The target is 8188_t:CDS:1, a protein from Mucoromycota.

Target sequence: MSTTQNRLNPGVPFSEFSNPKAELITENALNALDIYCPQPLCQSFILRQNLGSWVEKPKGKHEELQPYWRLTEMMDFENIGFLKTVELTGIKYLICADCDFGPLGYHETNAPENEYFIAADFVRYKKKNDNSSD
Starting binder, a 63-residue minibinder: QNEIIKIMPIPEAPIIIDGKKVIQPAYLVVEKDKNGKKTYYLIDDDGIVLQYLGELEIPYKLQ

Everything below is computed, not measured: a structure prediction model supplies the poses, and each effect comes from comparing how it scores the interfaces.

Q: The first variant makes four replacements in the starting binder. Lys38 and Lys61 form salt bridges with the target's Asp100 and Asp98, Glu55 pairs backbone to backbone with the target's Lys84, and Lys20 has no steady contact. What's the binding outcome of K20H/K38M/E55D/K61F?

A: A large predicted reduction. The model no longer settles on a trustworthy placement for the binder, so there are no new contacts to read. K38M and K61F each remove a positive charge that faces an acidic target residue, which probably hurts, but the four replacements can't be separated. The starting binder remains the running best.

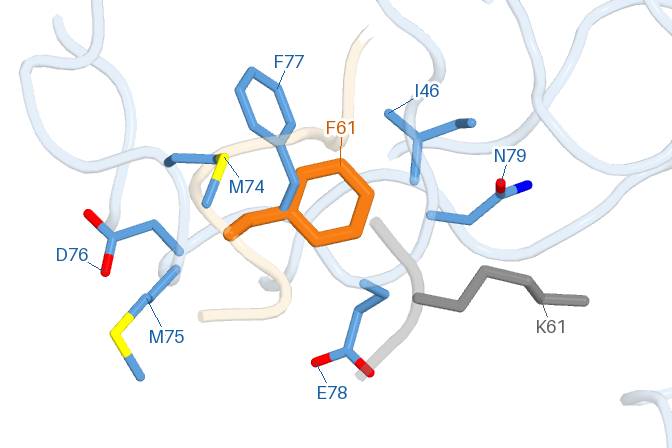
Close-up of K61F, with the variant laid onto the earlier design's pose: old side chain gray, new one orange, and the target's Ile46, Met74, Met75, Asp76, Phe77, Glu78 and Asn79 blue. In every panel, a dashed line is a polar contact in that particular model; the description keeps to bonds found in a majority of the models.

Q: Pro59 sits on strand 7, the binder's last strand, and only grazes the target's Ile80, Gly81 and Ala97. If the binder carried P59K, would its binding to the target get stronger?

A: Yes, it is predicted to get much stronger. Lys59 forms a salt bridge with the target's Asp100, hydrogen-bonds to the backbone of Ala97 and rests against that residue too. Lys38 loses its own salt bridge with Asp100, so the acid has changed partners. The likely reason is that a long, positively charged side chain can use an acidic neighbor that proline cannot. P59K is carried forward.

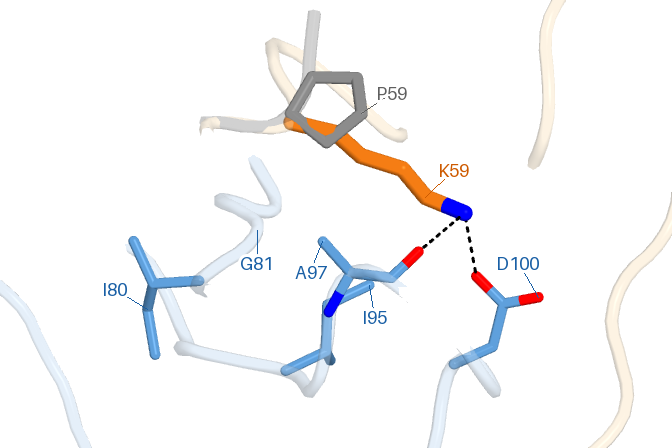
Close-up of P59K with the target's Ile80, Gly81, Ile95, Ala97 and Asp100.

Q: On strand 1, Met8 lies against the target's Gln39, Asp100 and Phe101. Would you be so kind as to tell me whether the M8E variant binds the target more tightly or more loosely than the running best does?

A: More loosely, by the model's estimate. Glu8 gains a hydrogen bond to Gln39 and stays against Phe101, but its contact with Asp100 is gone. Nearby, Lys6 loses a salt bridge with Asp100, and Leu53 comes away from the target's Leu83. A second negative charge close to Asp100 is a plausible cost. Met8 stays.

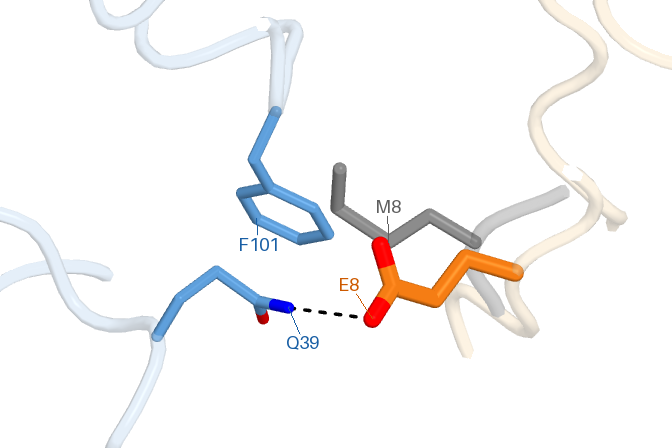
Close-up of M8E, with the old binder laid onto the new pose, and the target's Gln39 and Phe101.

Q: Glu12, in a loop, has no steady contact. Pro14, on strand 2, touches the target's Phe122. Tyr40, on strand 5, lies against Leu83, Ile95 and Asp100 and hydrogen-bonds to Asp100. I'm curious whether E12K/P14L/Y40F leaves the target bound more firmly than the running best does.

A: No, the prediction is for about the same firmness. Lys12 forms a salt bridge with the target's Asp121 and touches Phe122, while Leu14 reaches Tyr106 as well as Phe122. Phe40 keeps Tyr40's packing but not its hydrogen bond, and Lys21 gives up a salt bridge with Asp121. Gains and losses may simply offset. None of the three is kept.

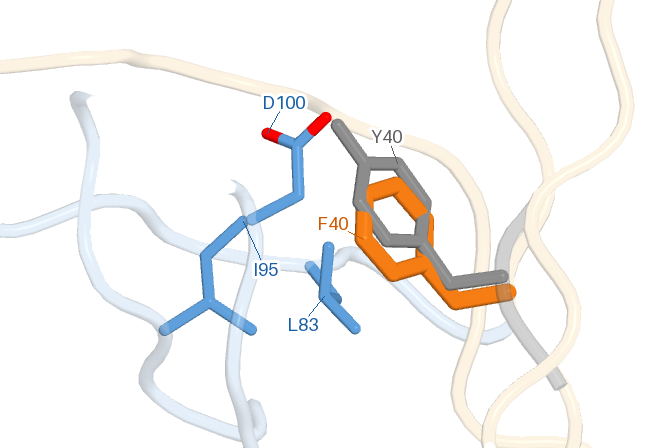
Close-up of Y40F with the target's Leu83, Ile95 and Asp100.

Q: Next come four replacements toward the end of the binder. Tyr40 has the contacts just described, Tyr52 grazes the target's Tyr93, Leu53 packs against Leu83, Tyr93 and Pro103, and Leu56 sits on Leu83. What's the binding outcome of Y40H/Y52L/L53R/L56I?

A: A large reduction, as modelled, with no dependable pose to inspect. L53R puts a charged side chain where a greasy one was packed, which is a reasonable suspect, though the set can't be untangled. The running best is unchanged.

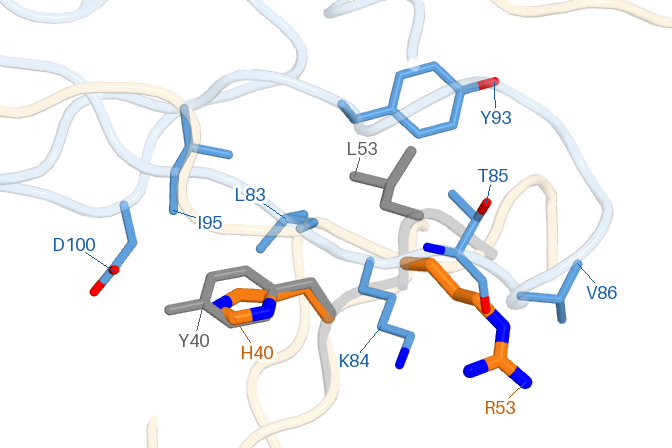
Close-up of L53R and Y40H, with the variant laid onto the earlier design's pose, and the target's Leu83, Lys84, Thr85, Val86, Tyr93, Ile95 and Asp100.

Q: Glu12 returns, this time by itself, still without a steady target contact. If the binder carried E12K, would its binding get stronger?

A: No, it is expected to stay about the same. Alone, Lys12 only brushes the target's Phe122, and the binder's Tyr60 drops its contact with Phe77. A residue with little to hold before or after the change probably has little to give. E12K is not kept.

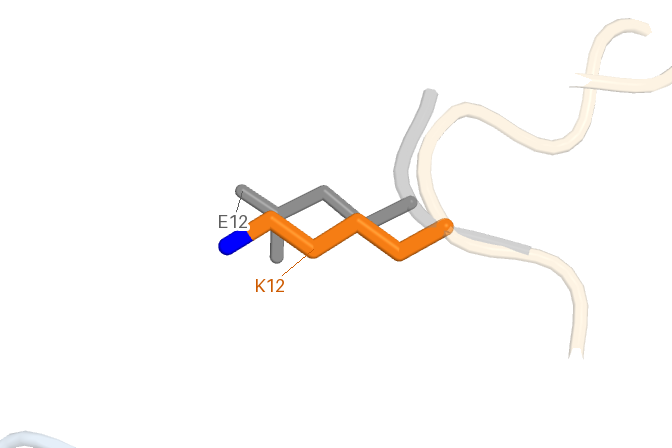
Close-up of E12K, with no target residue close enough to be drawn.

Q: This variant changes Met8, which touches Gln39, Asp100 and Phe101; Glu57, which has a salt bridge with the target's Lys92 and a backbone pairing with Phe82; Lys59, with its salt bridge to Asp100; and Leu62, paired with and packed on Glu78. Does M8L/E57P/K59I/L62I bind more tightly or more loosely than the running best?

A: Neither; it is predicted to bind about as well, but in a different pose. Leu8 now meets the target's Pro103, Gly105 and Phe122. Pro57 pairs with and packs on Lys84, Ile59 covers Phe82, Leu83, Lys84 and Lys92, and Ile62 reaches Met74 and Ile80. Greasy contact may be standing in for the lost salt bridges, but with the binder shifted, this says little about any single position. The running best stays.

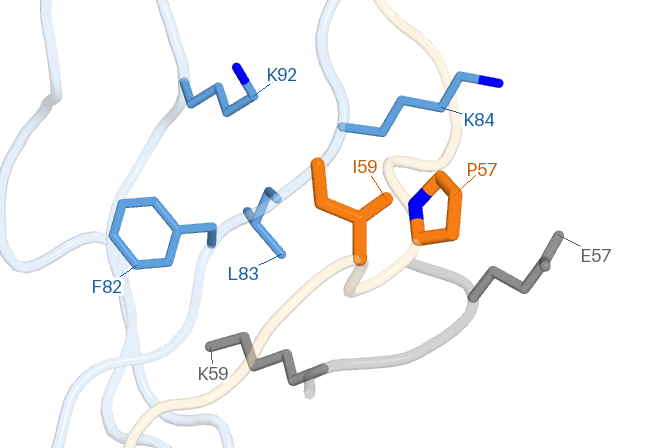
Close-up of K59I and E57P, with the old binder laid onto the new pose, and the target's Phe82, Leu83, Lys84 and Lys92.

Q: Glu12, still without a steady contact, and Pro14, resting on the target's Phe122, now change as a pair. Does E12K/P14L leave the target bound more firmly than the running best does?

A: Yes, more firmly, the model predicts. Lys12 packs on Phe122, and Leu14 touches Pro103 and Phe122. Around them, Ile16 reaches Ile91, Lys21 reaches Tyr106 and Ile23 reaches Phe122, at the price of Lys21's salt bridge with Asp121. Since E12K alone changes little, the gain seems to need P14L, perhaps because leucine offers the target's greasy patch a more flexible side chain. Both replacements are carried forward.

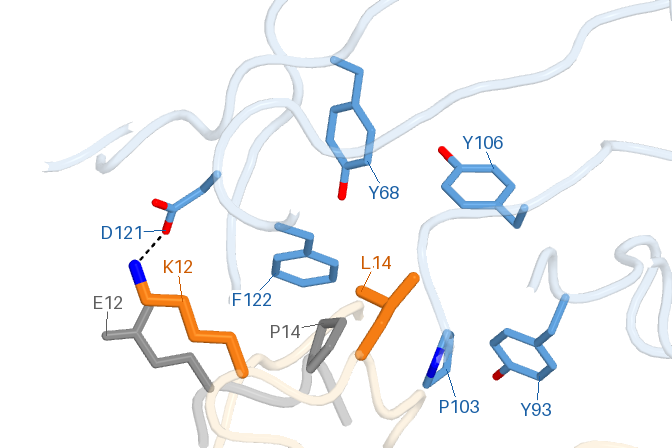
Close-up of P14L and E12K, with the old binder laid onto the new pose, and the target's Tyr68, Tyr93, Pro103, Tyr106, Asp121 and Phe122.

Q: Tyr40 still packs on Leu83, Ile95 and Asp100 and hydrogen-bonds to Asp100; Tyr52 grazes the target's Tyr93; Ile58, on strand 7, packs on and pairs with Phe82. What's the binding outcome of Y40F/Y52E/I58F?

A: A large reduction, again only as predicted. Yet the contacts look healthy: Phe40 loses just the hydrogen bond, Glu52 grazes Val86 and Tyr93, Phe58 adds Met74, and Lys38 regains its salt bridge with Asp100. Nothing in that list explains so steep a drop. The running best keeps all three original residues.

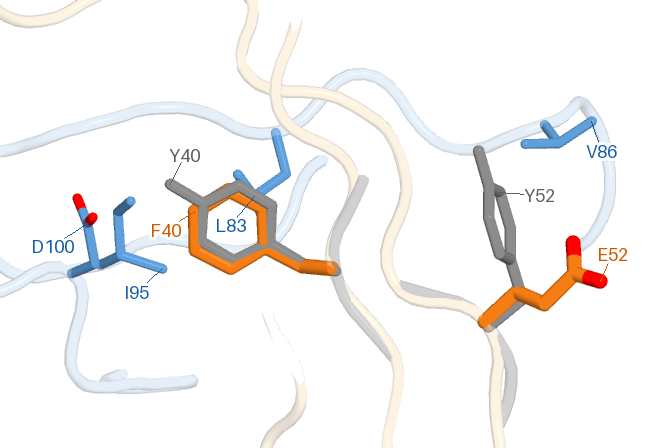
Close-up of Y40F and Y52E with the target's Leu83, Val86, Ile95 and Asp100.

Q: Ile15, on strand 2, has no steady contact with the target. If the binder carried I15F, would its binding get stronger?

A: No, the forecast is for about the same binding. Phe15 does find the target's Tyr93, one aromatic ring against another, and the backbone of neighboring Ile16 hydrogen-bonds to Tyr93. Those additions don't register as a gain, and the contacts don't say why. I15F is left out for now.

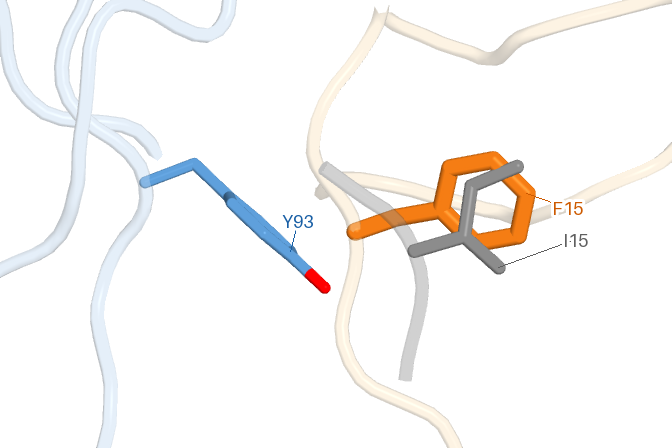
Close-up of I15F with the target's Tyr93.

Q: In this four-part variant, Lys12 packs on Phe122, Leu28 grazes Asp100 and Gly102, Tyr52 grazes Tyr93, and Leu53 packs on Leu83, Tyr93 and Pro103. Does K12H/L28H/Y52F/L53E bind more tightly or more loosely than the running best?

A: Far more loosely, according to the prediction, and no credible pose survives. L53E places a negative charge where leucine had greasy neighbors, so it may well contribute, but the other three can't be cleared. Nothing is carried forward.

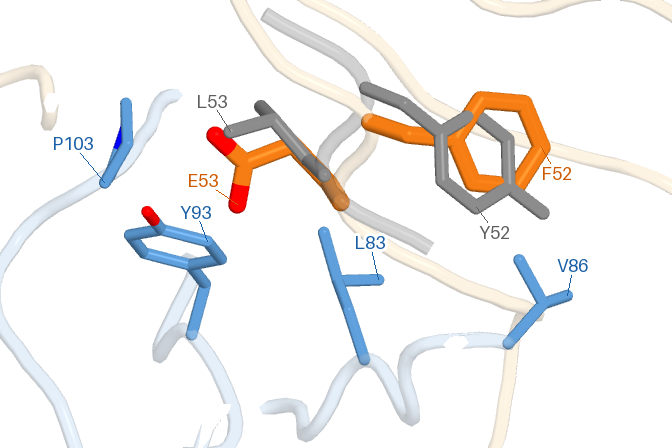
Close-up of L53E and Y52F, with the variant laid onto the earlier design's pose, and the target's Leu83, Val86, Tyr93 and Pro103.

Q: Met8 now touches only the target's Phe101, and Ile15 touches nothing steadily. Lys21 pairs with Gly60 and packs on Tyr106, while Tyr40 keeps its packing and its hydrogen bond to Asp100. Does M8E/I15F/K21P/Y40F leave the target bound more firmly than the running best does?

A: Yes, more firmly, in the model's view. Glu8 hydrogen-bonds to Gln39 and keeps Phe101, Phe15 meets Tyr93, Pro21 retains the backbone pairing with Gly60, and Phe40 keeps its packing. Leu14 also reaches Gly105, and Ile16 gains Tyr106 and a backbone hydrogen bond to Tyr93. Lys6 again loses its salt bridge with Asp100, as it did with M8E alone. The extra contacts around strand 2 may outweigh that, though no single replacement can claim the gain. All four are carried forward.

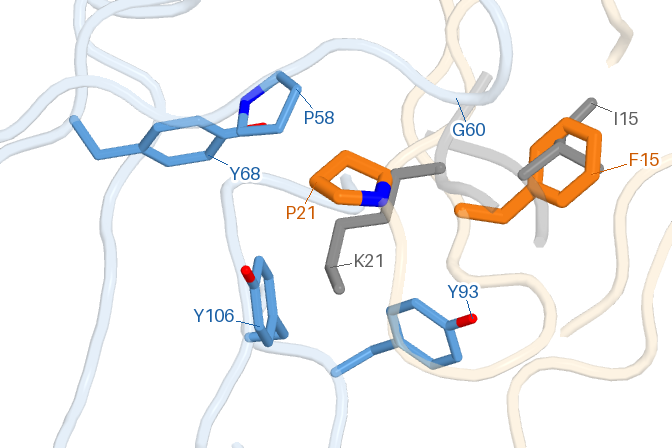
Close-up of K21P and I15F with the target's Pro58, Gly60, Tyr68, Tyr93 and Tyr106.

Q: Ile58 packs on the target's Phe82 and pairs with it through the backbone. What's the binding outcome of I58F on its own?

A: No meaningful shift is predicted. Phe58 keeps both contacts with Phe82 and adds Met74. The larger ring fits, but the site was probably well served already. Ile58 stays for the moment.

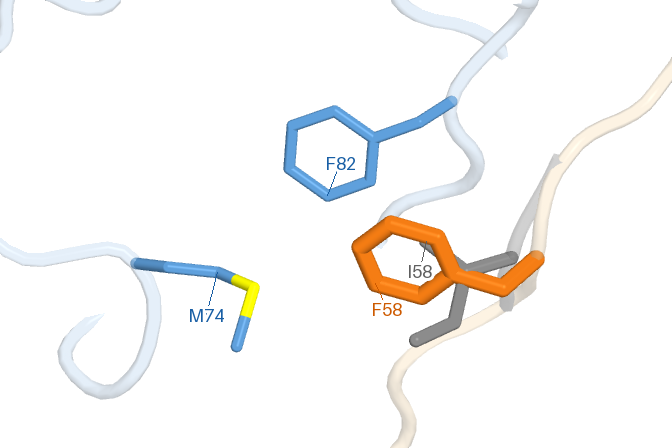
Close-up of I58F with the target's Met74 and Phe82.

Q: The same replacement comes back with two companions: Ile10, on strand 1, which packs on the target's Phe101, and Asn35, in a loop with no steady contact. If the binder carried I10L/N35K/I58F, would its binding get stronger?

A: Yes, it is predicted to get stronger. Leu10 still packs on Phe101, Lys35 still touches nothing steadily, and Phe58 again adds Met74. Elsewhere, Lys12 reaches Asp121, Leu14 reaches Tyr68 and Lys61 reaches Asn79, while Leu28 leaves Phe101. As I58F alone is neutral, the gain must involve I10L, N35K or the combination, and the contacts don't settle which. All three are carried forward.

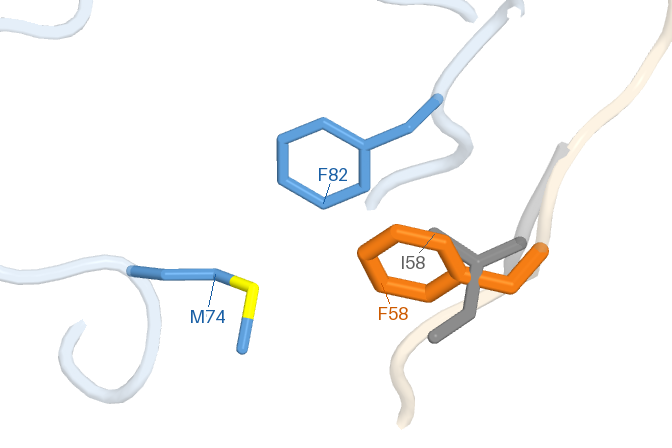
Close-up of I58F, made together with I10L and N35K, with the target's Met74 and Phe82.

Q: Lys12 now has a salt bridge with the target's Asp121, a hydrogen bond to its backbone, and contact with Phe122. Ile16 packs on Ile91, Tyr93 and Tyr106, and its backbone hydrogen-bonds to Tyr93. Does K12Q/I16A bind more tightly or more loosely than the running best?

A: Far more loosely, by prediction. Gln12 merely grazes Phe122, and Ala16 keeps only the backbone hydrogen bond. Pro21 also comes off Lys57 and Tyr106. Gln12 has no charge to offer Asp121, and alanine is too small to fill isoleucine's place; either loss, or both, could be responsible. The running best stands.

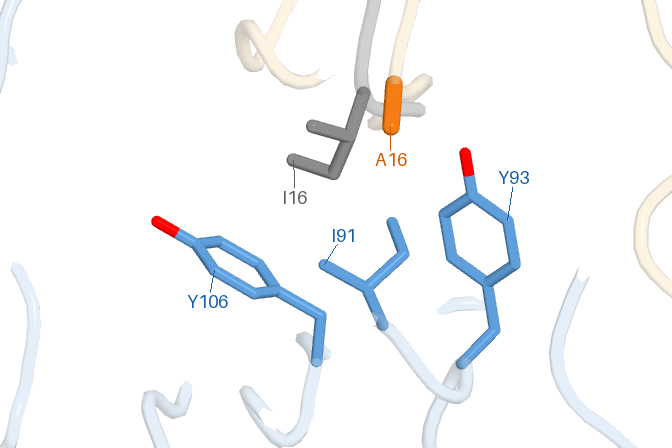
Close-up of I16A with the target's Ile91, Tyr93 and Tyr106.

Q: Ile16, with those same contacts, gets a gentler trim. Does I16V leave the target bound more firmly than the running best does?

A: No, just as firmly, the model suggests. Val16 holds on to Ile91, Tyr106 and the backbone hydrogen bond, losing only its packing on Tyr93, while Pro21 loses Tyr106. Valine is just slightly smaller than isoleucine and just as greasy, which likely explains the tolerance. Ile16 stays.

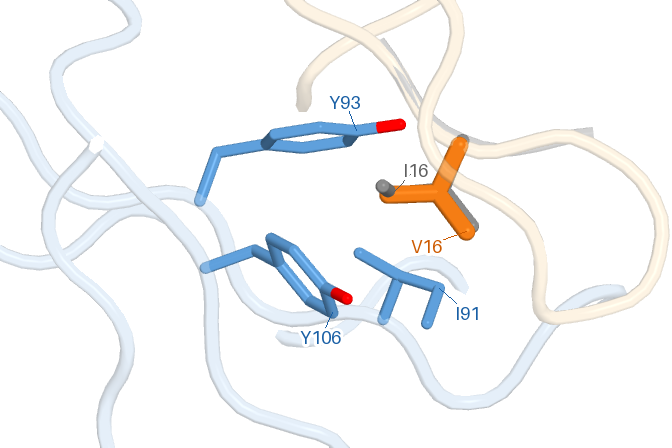
Close-up of I16V with the target's Ile91, Tyr93 and Tyr106.

Q: The last variant alters Lys6, whose side chain hydrogen-bonds to the backbone of the target's Cys99; Glu55, which pairs with Lys84 and forms a salt bridge with it; and Phe58, set against Met74 and Phe82. What's the binding outcome of K6R/E55Q/F58Y?

A: No meaningful shift, as computed. Arg6 keeps the hydrogen bond to Cys99, Tyr58 keeps all of Phe58's contacts, and Gln55 keeps the backbone pairing but loses the salt bridge. Gln51 picks up a hydrogen bond to Tyr93, which may help compensate. Most of these swaps preserve the original chemistry, in keeping with a flat result. None is adopted.

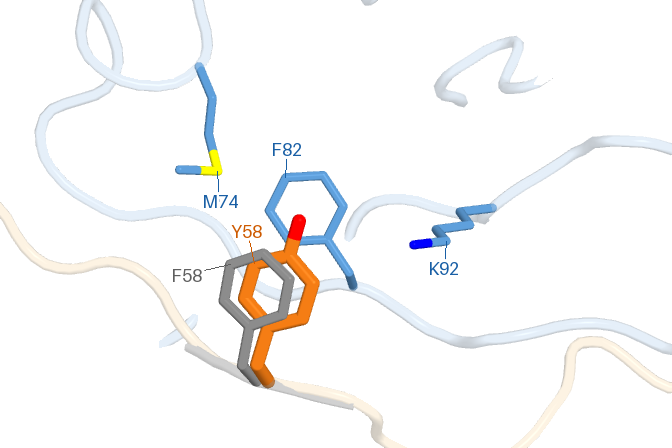
Close-up of F58Y with the target's Met74, Phe82 and Lys92.

That leaves the I10L/N35K/I58F variant as the overall best. Relative to the start it carries M8E, I10L, E12K, P14L, I15F, K21P, N35K, Y40F, I58F and P59K, and its predicted binding is far stronger.

Final binder: QNEIIKIEPLPKALFIIDGKPVIQPAYLVVEKDKKGKKTFYLIDDDGIVLQYLGELEFKYKLQ

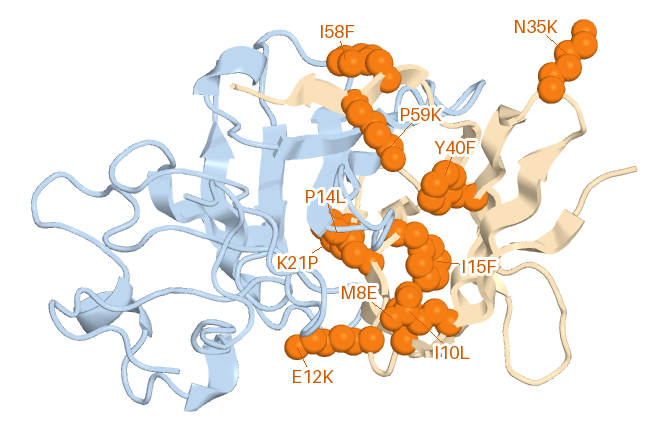
The whole final complex, target pale blue and binder pale orange, with the side chains that differ from the start shown as orange spheres.

So what does this target want from a binder? The predictions favor positive charge opposite its acidic residues. The clearest case is position 59, where lysine in place of proline brings a large gain by itself, next to Asp100 and Ala97. Lys61 faces Asp98 and Lys12 faces Asp121; variants that remove either charge do badly, but always alongside other changes.

They also favor greasy side chains on strand 2. Leucine at 14 appears to matter in the gain it shares with Lys12, meeting Phe122 and its neighbors. Position 16 accepts isoleucine or valine against Ile91 and Tyr106, while alanine appears only in a variant that fails badly. Position 53 is best left as leucine near Tyr93 and Pro103, since both variants that charge it collapse, though each carries other changes.

Strand 7 lies along Phe82, where isoleucine, phenylalanine and probably tyrosine all serve at position 58. Some positions depend on their surroundings: glutamate at 8 hurts alone yet sits within a later winning set, and phenylalanine at 40 appears in flat, failing and improved variants alike. The things to avoid are stripping lysines from the acidic patches, putting charge into the greasy contacts, and reading a longer list of contacts as proof of a better binder.